The target is the PH domain of the mouse cytoplasmic tyrosine-protein kinase BMX: KSILEELLLKKSQQKKKMSPNNYKERLFVLTKTSLSYYEYDKMKRGSRKGSIEIKKIRCVEKVNLEEQTPVERQYPFQIVYKDGLLYVYASNEESRCQWLKALQKEIR

The starting binder is a 123-residue nanobody (VHH): EVQLVESGGGLVKPGGSLRLSCAASGFTVSRYSLAWFRQAPGKEREFVSAISISGSIYYADSVKGRFTISRDNAKNSLYLQMNSLRAEDTAVYYCARVIIVAGDGLRPTVTYWGQGTLVTVSS

The site spans the target's strands, including I3 to L7, E25, L27, Y40 and R45, and a helical surface carrying E94, S95, Q98 and K105. The binder's CDR1 and CDR2 loops lie against the strands, while CDR3 reaches both target I3 and the helical surface. Numbering is sequential along each chain and follows no antibody scheme.

Every structure here, and every gain, loss or tie, is a computational estimate rather than a measurement. Each trial alters the best design so far, called the incumbent, and is compared with it.

## Trial 1: S52G

Binder S52, in CDR2, rests against target E5. The predicted verdict on S52G is a loss. The variant has no reliable pose, but glycine removes the side chain and frees the backbone, either of which could unsettle the loop.

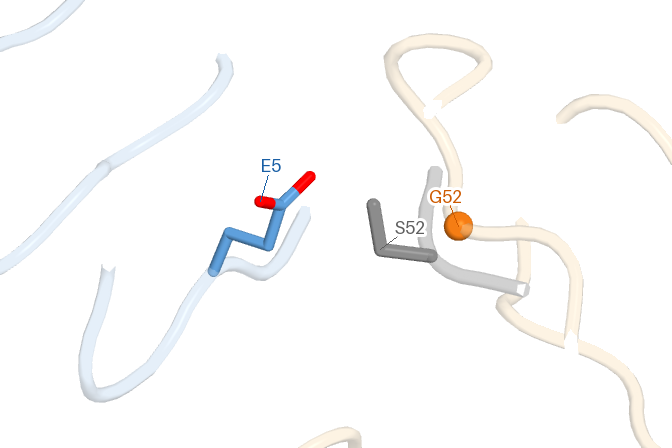
S52G beside target E5, with the old side chain gray, the new one orange and target residues blue. Each close-up shows one of several predicted models, with close polar atoms joined by dashes; the text follows the consensus of the predictions, so the two can differ.

## Trial 2: S54G/A102Y

Binder S54 hydrogen-bonds to target E5, and binder A102, in CDR3, pairs backbone to backbone with target I3. When S54G/A102Y is introduced, predicted binding declines. No dependable pose emerges. Added flexibility in CDR2 or added bulk in CDR3 could be responsible.

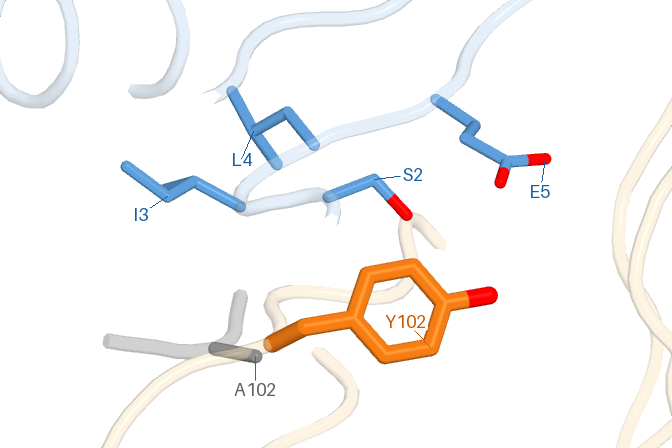
A102Y with target S2, I3, L4 and E5.

## Trial 3: R31S/V101I

Binder R31, in CDR1, lies against target L7 and forms a salt bridge with E25, though it is also near the target's positive R73. Binder V101 only grazes target I3, L4 and Q98. For modelled binding, R31S/V101I is detrimental. The variant cannot be placed with confidence. Losing the salt bridge is a plausible cause, although this trial cannot separate the two substitutions.

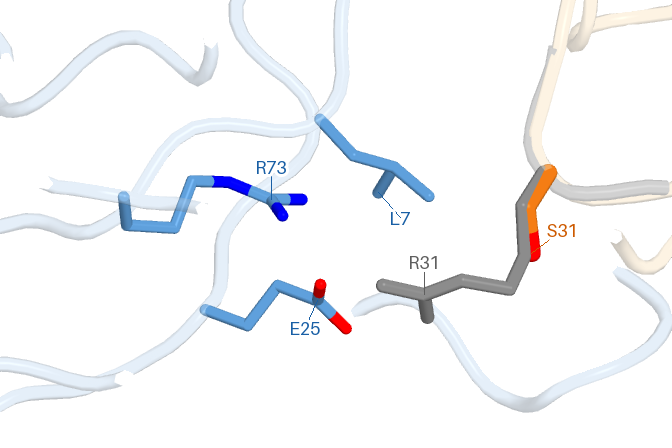
R31S laid onto the earlier design's pose, with target L7, E25 and R73.

## Trial 4: S54L/I99L

Binder S54 hydrogen-bonds to target E5, while binder I99, in CDR3, touches target S95. Next to the incumbent, the S54L/I99L variant is predicted to bind far better, and both substitutions are carried forward.

Binder L54 keeps the backbone hydrogen bond and packs against target E5, L27 and R45. Binder L99 reaches target L4, E6, S95 and Q98, bridging strand and helix. Even charged and polar side chains have carbon stretches that leucine can cover, so extra buried surface probably explains the gain. Neither leucine can be credited alone.

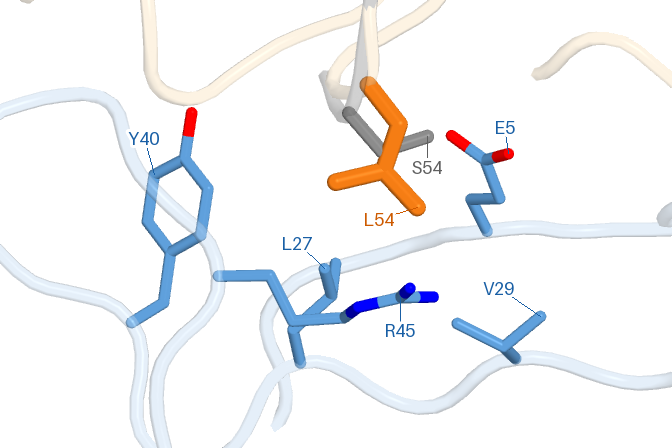
S54L with target E5, L27, V29, Y40 and R45.

## Trial 5: I53T

Binder I53, in CDR2, nestles against target E6, L27 and Y40. The I53T variant's predicted grip is far looser than the incumbent's, and its pose is unresolved. Threonine keeps the branched shape but is smaller and polar, which probably suits this largely hydrophobic patch poorly.

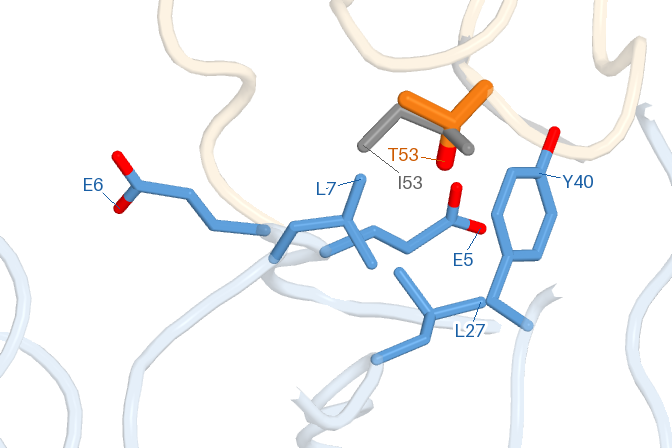
I53T laid onto the earlier design's pose, with target E5, E6, L7, L27 and Y40.

## Trial 6: R31S

This substitution alone removes the binder arginine that meets target L7 and E25. Computationally, the binder carrying R31S compares very unfavorably with the incumbent. There is no trustworthy pose, but the loss now belongs to position 31. Serine is short and neutral, so it presumably supplies neither the packing nor the salt bridge.

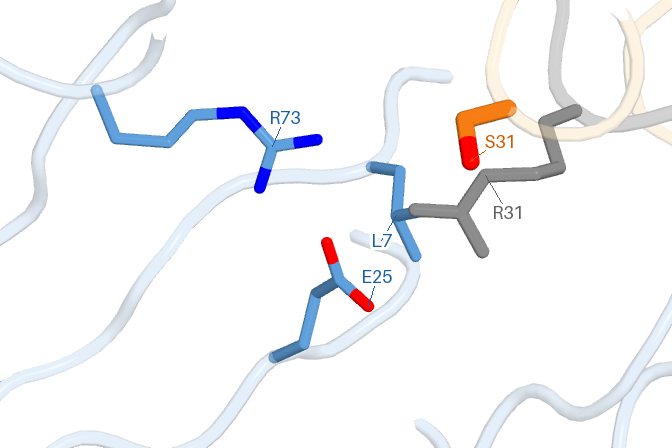
R31S with target L7, E25 and R73.

## Trial 7: D104L

Binder D104, in CDR3, forms a salt bridge with target K105. The computed verdict on D104L is a large loss. The model finds no convincing placement. Leucine cannot pair with the lysine's charge, and hydrophobic bulk seems a poor replacement here.

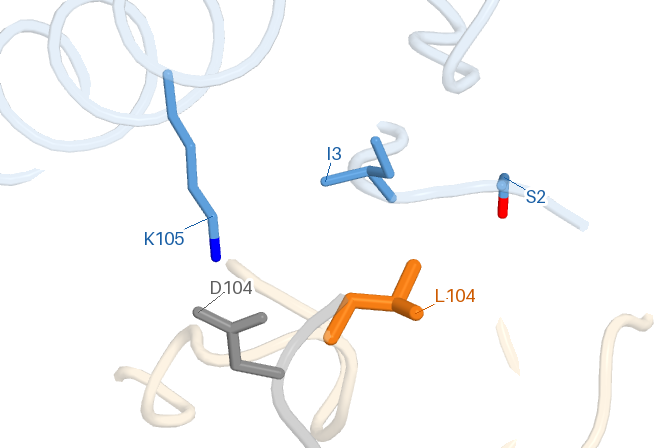
D104L with target S2, I3 and K105.

## Trial 8: L54I

Binder L54 lies against target E5, L27 and R45, with a backbone hydrogen bond to E5. When L54I enters the incumbent, predicted binding declines sharply, leaving no reliable pose. The two residues are alike in size and hydrophobicity, so shape is the likely issue: isoleucine branches closer to the backbone and may crowd it.

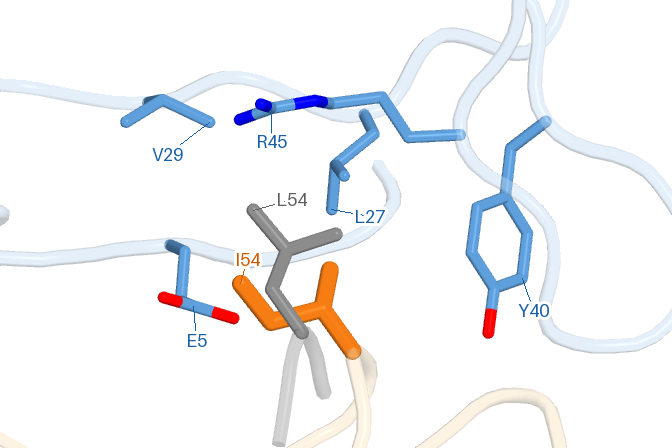
L54I with target E5, L27, V29, Y40 and R45.

## Trial 9: L54F

An aromatic ring now replaces the same binder leucine beside target E5, L27 and R45. For predicted binding, L54F is strongly detrimental. Its contacts cannot be assigned, but the ring may be too large or too flat. Together with L54I, this suggests that hydrophobicity alone is insufficient at position 54.

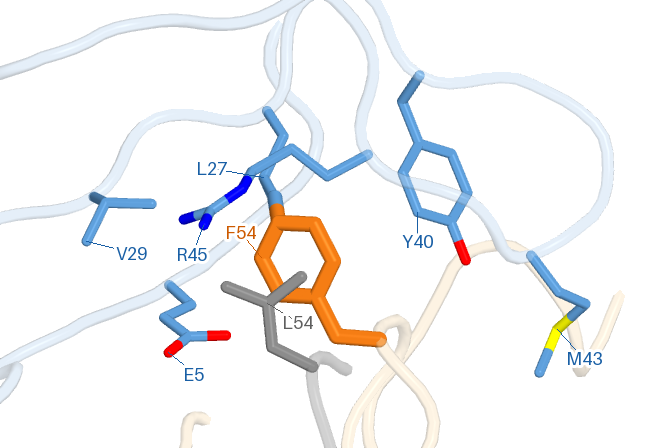
L54F with target E5, L27, V29, Y40, M43 and R45.

## Trial 10: T111E

Binder T111, in CDR3, has no persistent contact with the target. Next to the incumbent, the T111E variant is expected to bind better, and it takes over.

Binder E111 sits near the similarly charged target E6, and binder T109 loses its packing against target Q98. Both changes would ordinarily look unfavorable, so the contacts do not explain this gain.

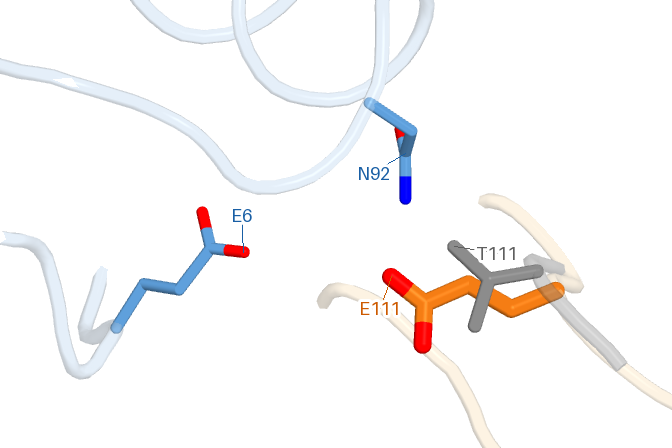
T111E with target E6 and N92.

## Trial 11: I53Y

Binder I53 contacts target E6, L27 and Y40, and its backbone hydrogen-bonds to target E5. The I53Y variant's modelled grip is much looser than before, with no settled pose. Since both the smaller threonine and the larger tyrosine fare badly, the patch probably needs a nonpolar side chain of about isoleucine's size.

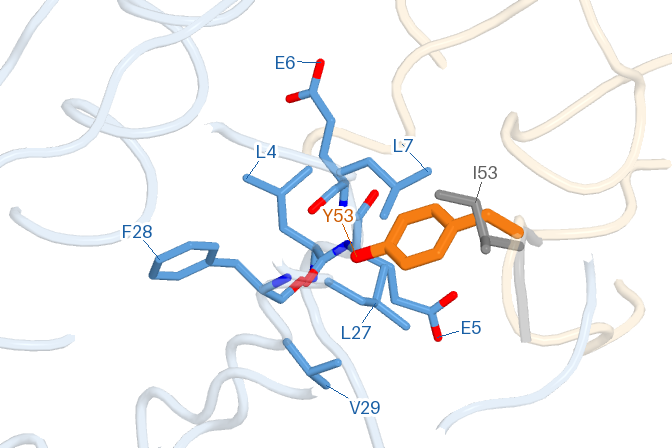
I53Y laid onto the earlier design's pose, with target L4 to L7 and L27 to V29.

## Trial 12: V101Y

Binder V101 makes only glancing contact with target I3, L4 and Q98. Computationally, the binder carrying V101Y compares favorably with the incumbent and replaces it.

Binder Y101 packs against target I3 and the target's own A102, a helical residue. The ring probably spans a gap between strand and helix that valine is too short to fill.

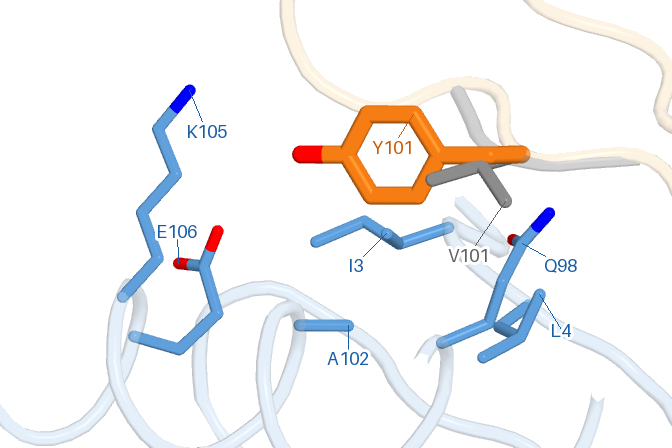
V101Y with target I3, L4, Q98, A102, K105 and E106.

## Trial 13: S56K/A102W

Binder S56, in CDR2, just brushes target E5, and binder A102 shares a backbone hydrogen bond with target I3. The predicted verdict on S56K/A102W is a large loss.

Binder K56 finds no lasting partner, while W102 keeps the backbone bond and adds packing against target I3. Elsewhere, binder E111 gains a hydrogen bond to target N92, and binder R107 is no longer near target K105. However, binder S30 loses its hydrogen bond to target K42, and binder L99 loses contact with target L4. These scattered changes suggest an unfavorable shift of the interface, which either substitution could cause.

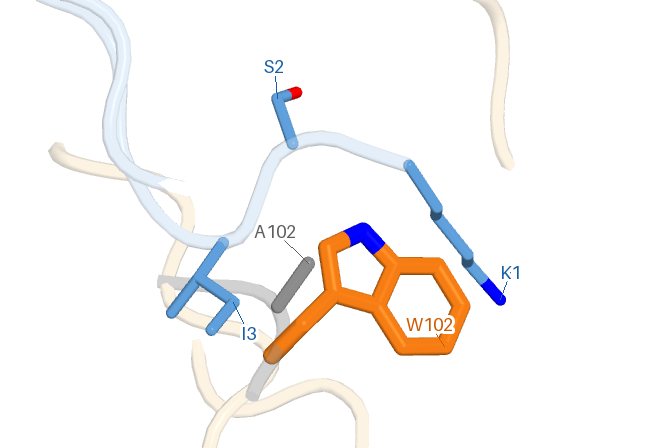
A102W with target K1, S2 and I3.

## Trial 14: R31Q/G103R

Binder R31 engages target L7 and E25, whereas binder G103 scarcely reaches target I3. When R31Q/G103R is introduced, predicted binding falls steeply, and the pose is uncertain. Glutamine cannot form the salt bridge, which fits the R31S result, but an arginine in place of the flexible glycine could also disturb CDR3.

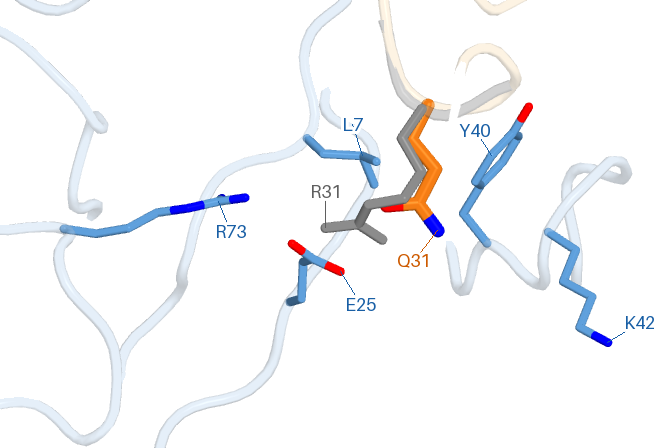
R31Q laid onto the earlier design's pose, with target L7, E25, Y40, K42 and R73.

## Trial 15: Y101I

Binder Y101 rests on target I3 and A102. For computed binding, Y101I is detrimental. Binder I101 touches target Q98 instead. Like valine, isoleucine seems to lack the reach of the aromatic ring.

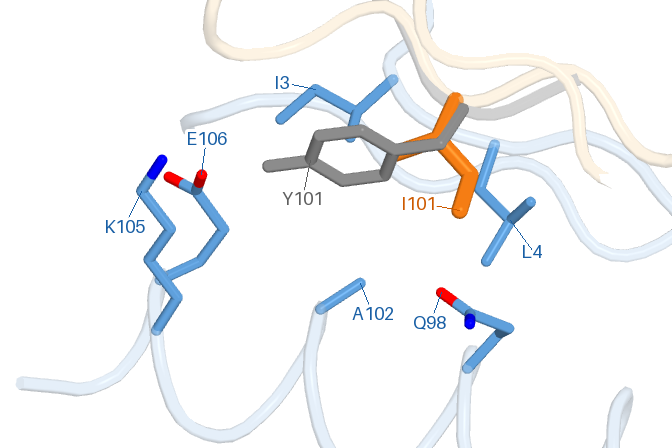
Y101I with target I3, L4, Q98, A102, K105 and E106.

## Trial 16: Y101I/G103D

This pair replaces binder Y101, which contacts target I3 and A102, and binder G103, which skims target I3. Next to the incumbent, the Y101I/G103D variant is predicted to bind far worse.

Binder I101 again touches target Q98. Binder D103 forms salt bridges with target K32 and K105 and packs against the latter, but also approaches the target's negative E106. The loss exceeds that of Y101I alone, so G103D appears to add a cost despite its salt bridges, perhaps through repulsion or lost backbone freedom.

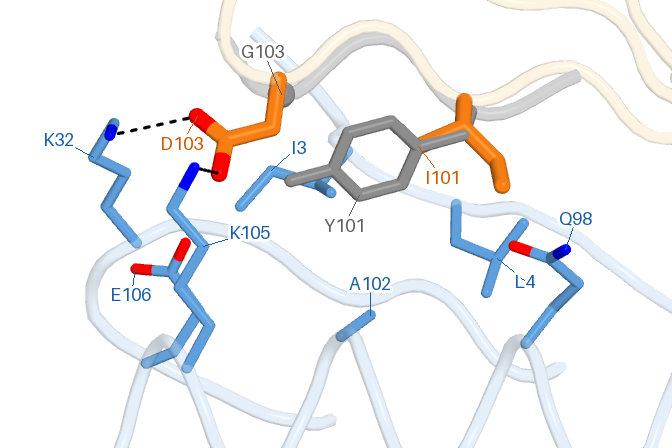
Y101I/G103D with target I3, L4, K32, Q98, A102, K105 and E106.

## Trial 17: S30L/L99T

Binder S30, in CDR1, hydrogen-bonds to target Y40 and K42 and touches M43. Binder L99 contacts target L4, E6, S95 and Q98. The S30L/L99T variant's predicted grip is about as tight as before, so the incumbent stays.

Binder L30 retains the backbone bond to target Y40 and the M43 contact, but not the bond to K42. Binder T99 keeps only target Q98, and binder framework residue N73 loses contact with target M43. Either the lost contacts matter little or one substitution offsets the other.

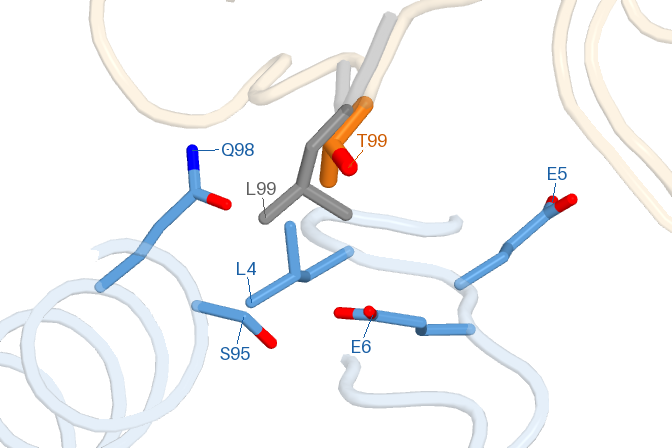
L99T with target L4, E5, E6, S95 and Q98.

## Trial 18: D104Q

Binder D104 pairs its negative charge with target K105. Computationally, the binder carrying D104Q compares very unfavorably with the incumbent.

Binder Q104 hardly reaches target K105, and binder R107 also ceases to sit near that lysine. Polar glutamine and nonpolar leucine both fare badly at 104, which points to the charge as the important feature.

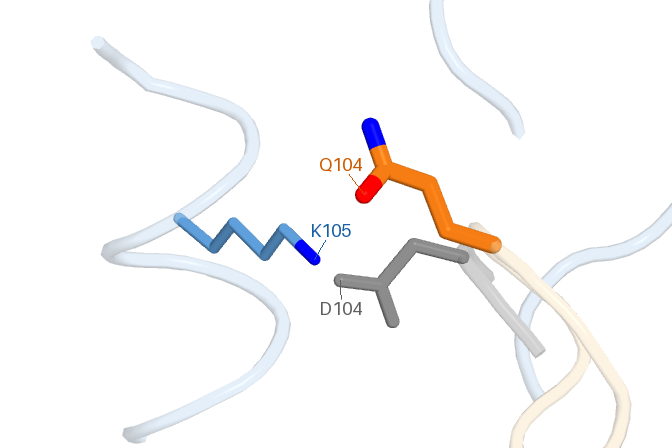
D104Q with target K105.

## The resulting design

The best design overall carries S54L/I99L/V101Y/T111E. It is predicted to bind far better than the start, with a confidently modelled interface.

Its sequence is: EVQLVESGGGLVKPGGSLRLSCAASGFTVSRYSLAWFRQAPGKEREFVSAISILGSIYYADSVKGRFTISRDNAKNSLYLQMNSLRAEDTAVYYCARVLIYAGDGLRPTVEYWGQGTLVTVSS

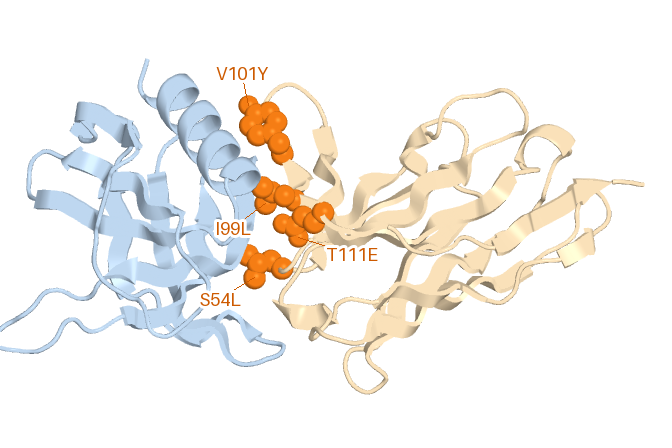
The final complex, with the target pale blue, the binder pale orange and the side chains that differ from the start as orange spheres.

## What this target wants

The predictions favor closely fitted nonpolar packing supported by salt bridges. In CDR2, they favor isoleucine at 53 and leucine at 54 around target L27, with backbone hydrogen bonds to target E5. In CDR3, they prefer tyrosine at 101, reaching target I3 and A102. They also favor a long positive side chain at binder 31 for target E25, and a negative one at binder 104 for target K105.

Leucine at binder 99 packs broadly, but its own contribution is never isolated. Glutamate at binder 111 helps predicted binding for reasons the contacts do not reveal.

On the binder, the predictions argue against neutralizing 31 or 104, changing the size or branching of 53 or 54, shortening 101, and placing glycine at 52. With less certainty, because those substitutions come in pairs, they also favor keeping binder 102 and 103 small and uncharged.